Interface mutations in a minibinder directed at a Streptomyces pentapeptide repeat protein

The site on this Streptomyces pentapeptide repeat-containing protein poses a problem of mixed chemistry. Its loops expose leucines and tyrosines alongside aspartates and an arginine, so a binder faces both nonpolar surface and charged groups that are costly to strip of water. The structures and binding outcomes described here are computational estimates, and none has been measured.

Target sequence: MPTDPRAAAALRAWADGTDTYLDVVRLDLSATDLSGADIALGLLCEADLRRARLIDTDLYRAHLEGAALDEADLTGATHDTASPARTWRPGSPTGERTSRP

Starting minibinder, 85 residues: SAMLRMRKAMVKFGRAVDAAAKNPGKAGEILAAFNEFRDKVAGRVNEDHKRQLARILELIQSGDPKNYPEIVRLGIELFHSILRQ

Backbone model:
Amino acid sequence: MPTDPRAAAALRAWADGTDTYLDVVRLDLSATDLSGADIALGLLCEADLRRARLIDTDLYRAHLEGAALDEADLTGATHDTASPARTWRPGSPTGERTSRP
Amino acid sequence: SAMLRMRKAMVKFGRAVDAAAKNPGKAGEILAAFNEFRDKVAGRVNEDHKRQLARILELIQSGDPKNYPEIVRLGIELFHSILRQ
């Protein structure tokens, strides 16, 4: 669980079925373990996901505009159709994707 | 839940369009996936949502792959709009 209480509450609401999709816009999920999570179509714009574990995570068409993903582990994640994160550029040009809303 | 089934149907629909973009022989699967999604949301749509569904169907039936990005975008926008009401 993230240490930010608002982020923890959003994850609980999504995990217990209260929310149909994950909504963590602008929340601090840094170093959070989301491995194996089904967060397709989630709203993660401007979220802090630095050092997050996203191993085997389903990110199909998730909204990641402006999200920070520095040092996040995306091994096996289905993120090829996700919108690009703003900080996806720390290893640019290799980290950059093109996507428009 | 019914809402989770709606999300899974939207994901299946989007994936069918994406697969057809990579392999035109799969274009026939788009309409079936769209109809499944439409069935799952039928009890929760307002009149604006019905117009959006009709627009998406029109784009599917055009058969023009240039419309595929708009089909997916409109589908996802519609899904979130249904959930916000």

Target residues are labelled as such, and all others belong to the binder. On binder helix 1, M3 rests on target T20, while R7 forms a salt bridge with target D38 and hydrogen bonds to the backbone of target T20 and A40. M10 and V11 cover target L41, and G14, R15 and D18 gather around target Y60. Helix 4 lays V72, I76, F79, H80 and L83 across target R61, L41, L43, Y21 and T20. Each variant is made from the running best, initially the starting design, and compared with it.

(1) R7H with V11E ranks far worse. The variant has no reliable pose, so any explanation rests on the old contacts. Histidine is shorter than arginine and mostly neutral, and probably cannot replace the salt bridge to target D38. Glutamate puts a charge where V11 lies against target L41 and Y60. Either change could be responsible.

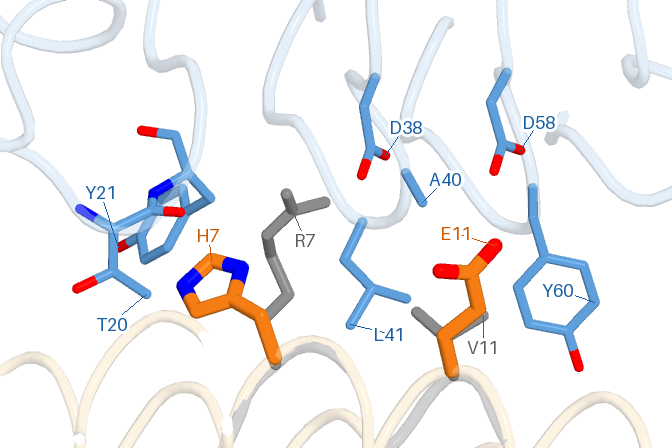
R7H and V11E superposed on the earlier pose, with old side chains gray, new ones orange and target residues, including D38, L41 and Y60, blue. Here and below, any dashes link polar atoms that lie close in one sampled model; the discussion ignores those that don't recur across predictions.

(2) M10F with K22M gives a poorer predicted binder, whose placement on the target is uncertain. In the running best, M10 touches target L41 and K22 has no consistent partner. A rigid ring may fit against that leucine less easily than flexible methionine.

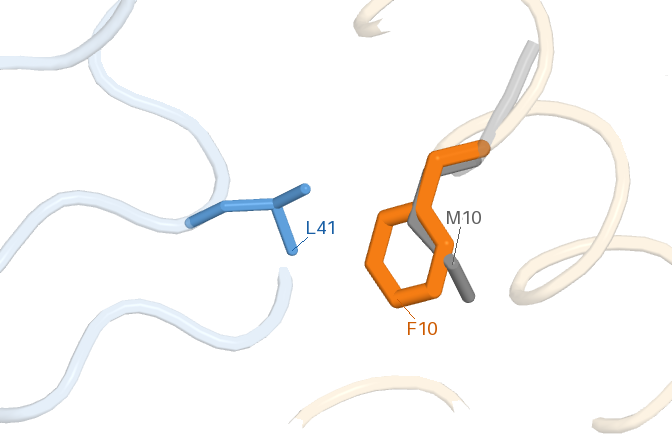
M10F superposed on the earlier pose, beside target L41.

(3) R7I with V11A is computed to be strongly unfavorable, and no dependable binding mode emerges. An isoleucine side chain can make neither the salt bridge nor the hydrogen bonds of R7. Alanine offers less surface than valine to target L41 and Y60, so both polar and nonpolar contacts may suffer.

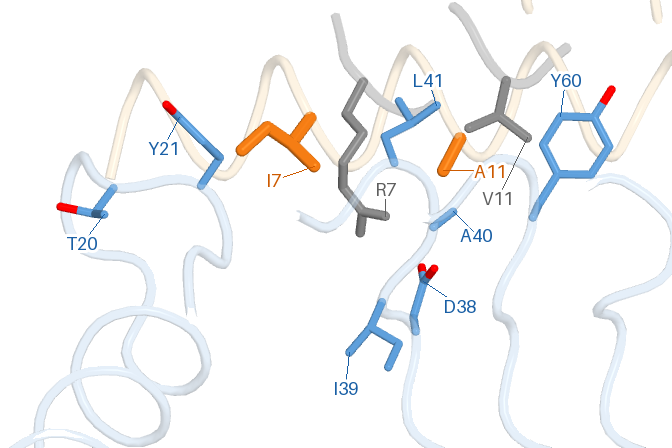
R7I and V11A near target T20, D38, A40, L41 and Y60.

(4) R7L with K8I is predicted to be very harmful. The pose is again unresolved. Because K8 only grazes target D38, whereas R7 pairs with it, loss of the arginine is the likelier cause. Variants 1 and 3 agree, although each also carries a second mutation.

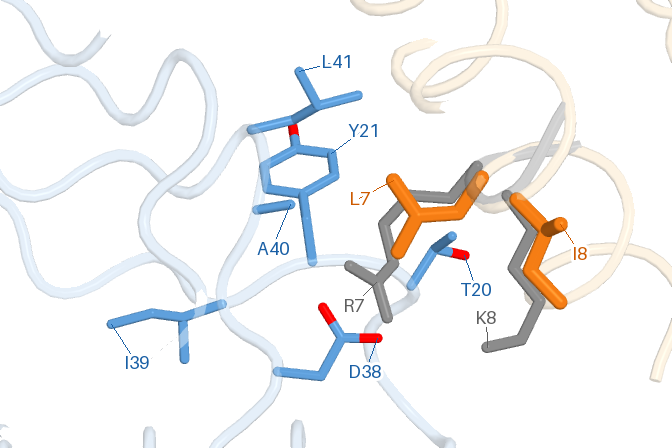
R7L and K8I superposed on the earlier pose, near target T20, D38 and A40.

(5) L4I with L83A ranks far better, and both mutations enter the running best. On helix 1, position 4 gives up a marginal contact with target T20. On helix 4, A83 keeps the leucine's contact with target Y21 but not with target T20. Elsewhere, D18 gains packing against target Y60. A smaller residue at 83 may let the helices settle more comfortably, but the contacts do not clearly explain so large a gain or assign it to either mutation.

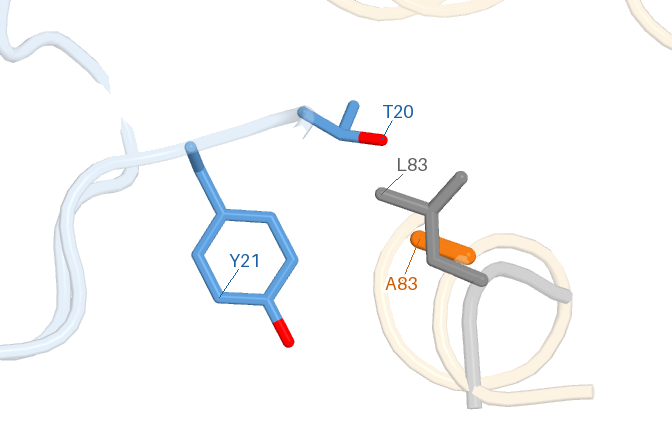
L83A beside target T20 and Y21.

(6) I4M with V72F yields a much poorer predicted binder. Position 4 has no persistent contact before or after. F72 still meets target R61 from helix 4, but D18 loses its packing against target Y60. The bulky ring may disturb this area, where D18 also engages target R61.

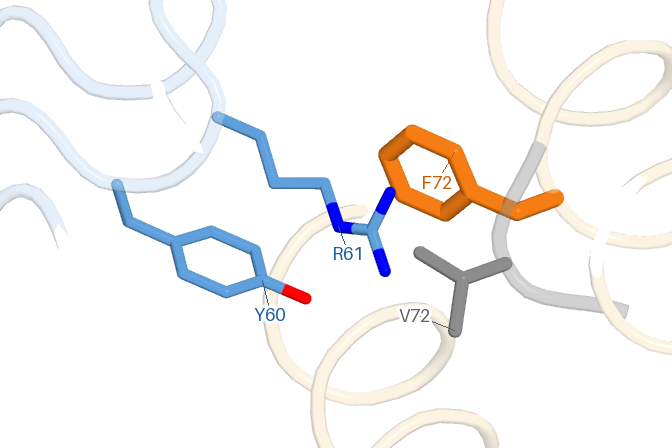
V72F beside target Y60 and R61.

(7) R15Y with V72K ranks far worse, and the complex cannot be modelled with confidence. R15 normally forms a salt bridge with target D58, which neutral tyrosine cannot do. Lysine at 72 would also bring a positive charge close to target R61. Both mutations plausibly spoil the charge match.

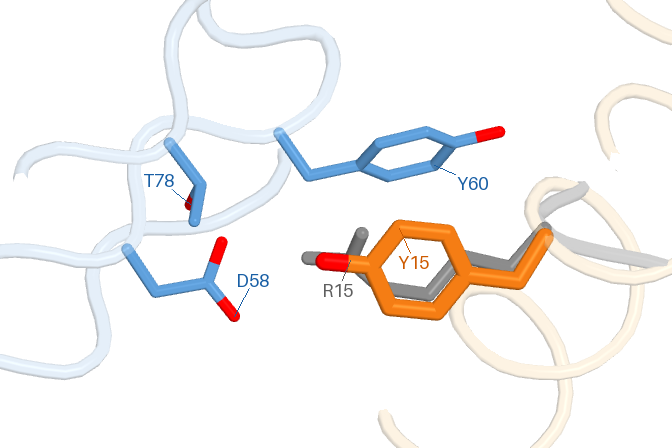
R15Y superposed on the earlier pose, near target D58, Y60 and T78.

(8) M10L with V72A is computed to be highly unfavorable. L10 now only brushes target L41, as does A72 with target R61. V11 trades target L41 for target A40, and the backbone hydrogen bonds linking G14 and R15 with target Y60 disappear, although R15 gains a hydrogen bond to target T78. This pattern suggests that helix 1 slips when the supporting side chains are shortened.

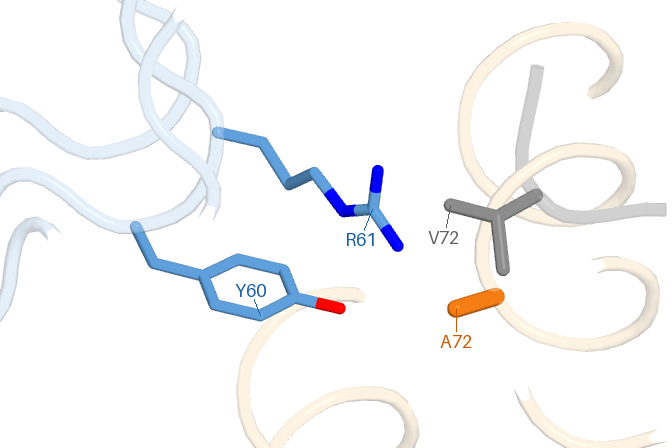
V72A beside target Y60 and R61.

(9) K8N with F79M is predicted to be harmful. Position 8 stays at the fringe of target D38. On helix 4, M79 keeps target Y21 and L41 but lacks the phenylalanine's contact with target T20. Although I4 now reaches that threonine, R7 loses its hydrogen bond to it, and both R7 and A83 part from target Y21. The ring of F79 may help hold these neighbors in place.

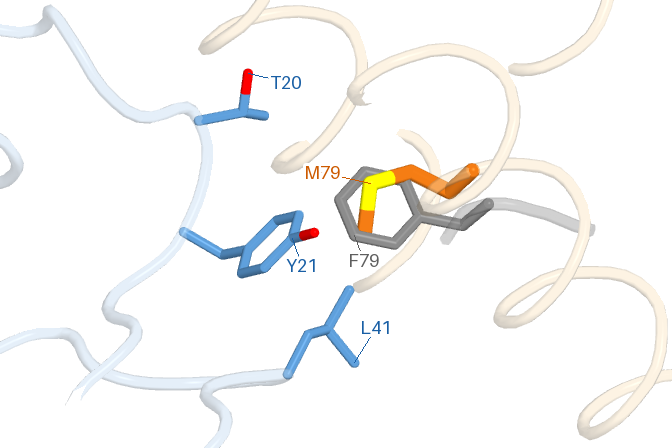
F79M among target T20, Y21 and L41.

(10) R15M with D18T makes a far poorer predicted binder, with no trustworthy pose. The mutations remove the helix 1 charges that pair with target D58 and R61, respectively. Losing these salt bridges around target Y60 is a reasonable explanation.

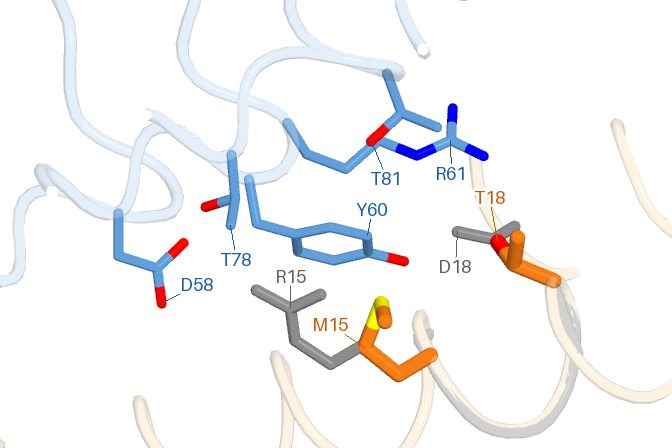
R15M and D18T superposed on the earlier pose, near target D58, Y60 and R61.

(11) V72T with H80F ranks better, and the pair joins L4I and L83A in the running best. Threonine, close to valine in shape, stays against target R61. F80 covers target Y21, L41 and L43 as histidine does, but without the hydrogen bond to the target L41 backbone. A more hydrophobic ring may suit this patch well enough to offset that loss, though neither mutation is tested alone.

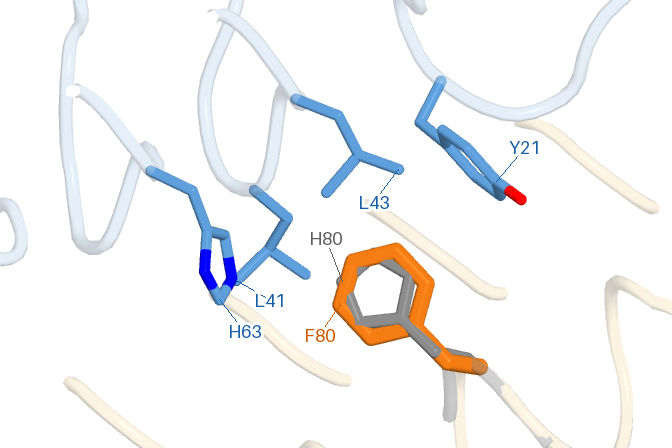
H80F among target Y21, L41, L43 and H63.

(12) D39S with E77S is predicted to be harmless, ranking about the same, and is not carried forward. Neither position 39 on helix 2 nor position 77 on helix 4 has a lasting target contact before or after, which probably explains the tolerance.

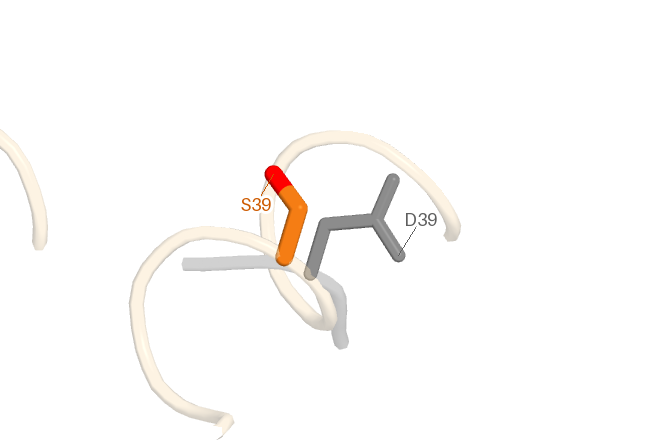
D39S, with no target residue near enough to be drawn.

(13) G14M with R84L is computed to be unfavorable. M14 retains the backbone hydrogen bond to target Y60 and adds packing against it. However, L84 on helix 4 loses the arginine's hydrogen bond to target Y21, and I76 separates from target L41. The lost bond may matter, or methionine may prop the binder away where glycine allows a close approach.

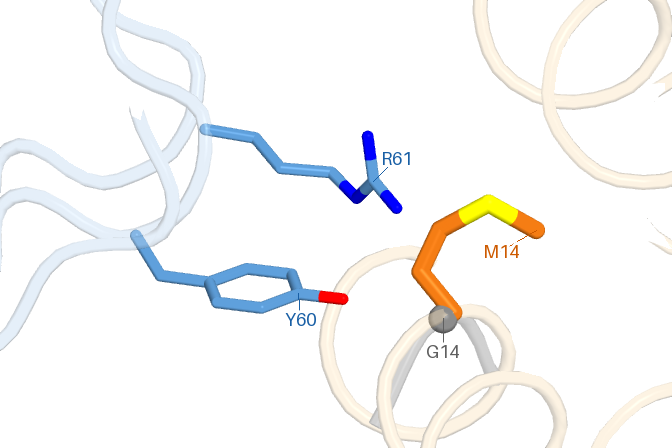
G14M beside target Y60 and R61.

(14) F79A with A83K ranks worse. Whereas F79 spans target T20, Y21 and L41, A79 scarcely reaches the tyrosine. K83 lies against target T20 and Y21, as A83 does in the running best, but R84 loses its hydrogen bond to target Y21. Together with variant 9, this suggests that the ring at 79 is useful.

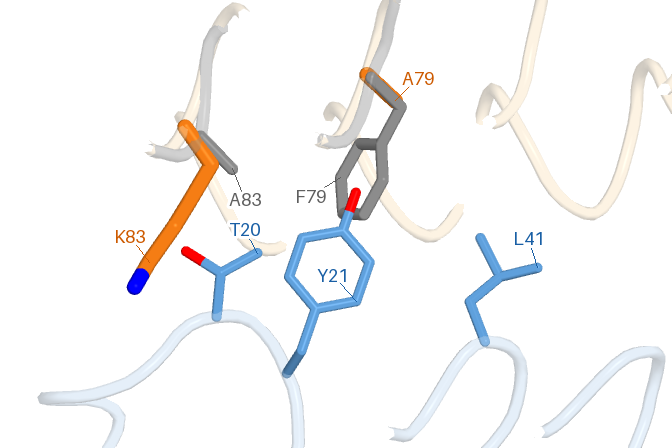
A83K and F79A near target T20, Y21 and L41.

(15) R15L with I76M is predicted to be severely harmful, and the binder's position is left in doubt. Leucine cannot pair with target D58, consistent with the earlier replacements of R15. Changing I76, which sits against target L41 and R61, may add to the penalty.

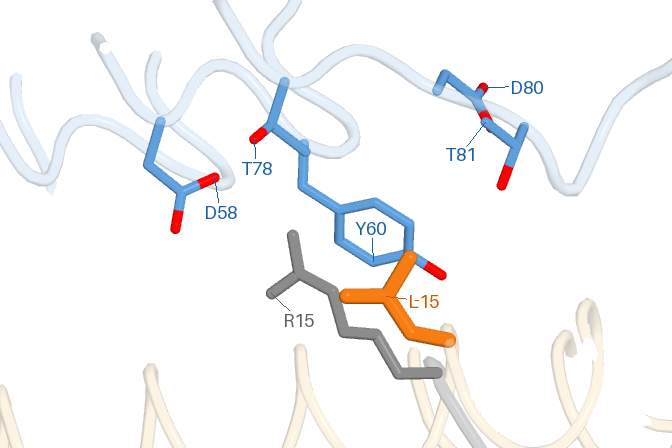
R15L near target D58, Y60 and T78.

(16) S1Y with R15M ranks far worse. The terminal residue loses only a glancing contact with target G17. M15 preserves the packing and backbone hydrogen bond with target Y60, but the salt bridge to target D58 is gone. The charge of R15 therefore appears to matter beyond its packing, although an effect of S1Y cannot be excluded.

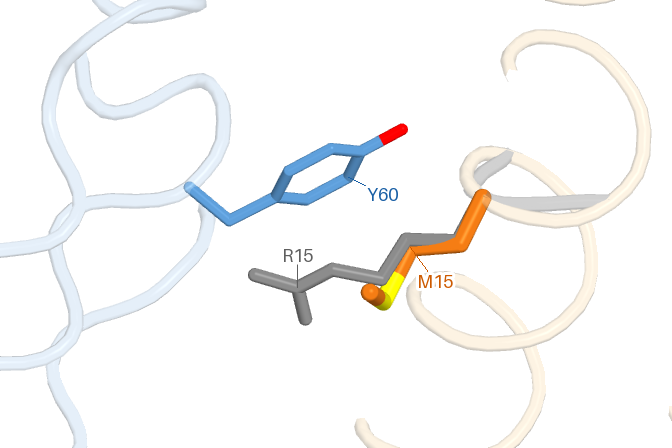
R15M beside target Y60, with the old binder superposed on the new pose.

The best design overall carries L4I, V72T, H80F and L83A. It ranks far better than the start, and its interface is modelled with confidence.

Final sequence: SAMIRMRKAMVKFGRAVDAAAKNPGKAGEILAAFNEFRDKVAGRVNEDHKRQLARILELIQSGDPKNYPEITRLGIELFFSIARQ

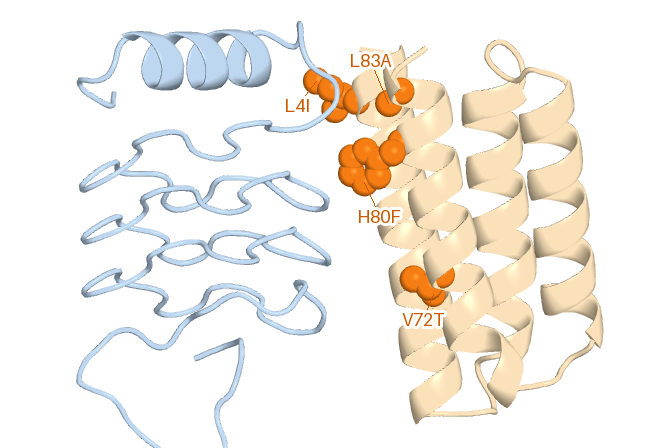
The final complex, with the target pale blue, the binder pale orange and the side chains changed by L4I, V72T, H80F and L83A as orange spheres.

The predictions favor a binder that matches the target's charges along helix 1. Arginines at 7 and 15 pair with target D38 and D58, and aspartate at 18 pairs with target R61 while hydrogen bonding to target Y60. Between them, the favored residues are methionine at 10 and valine at 11 against target L41, and glycine at 14 beside target Y60.

Along helix 4, the predictions favor packing of a suitable size: a compact branched residue at 72, isoleucine at 76, phenylalanines at 79 and 80 over the patch formed by target Y21, L41 and L43, and alanine at 83, with R84 hydrogen bonding to target Y21. They disfavor replacing R7 or R15 with neutral residues, removing the ring at 79, and making position 72 bulky, very small or positively charged. Because the mutations come in pairs, these preferences for individual positions remain inferences.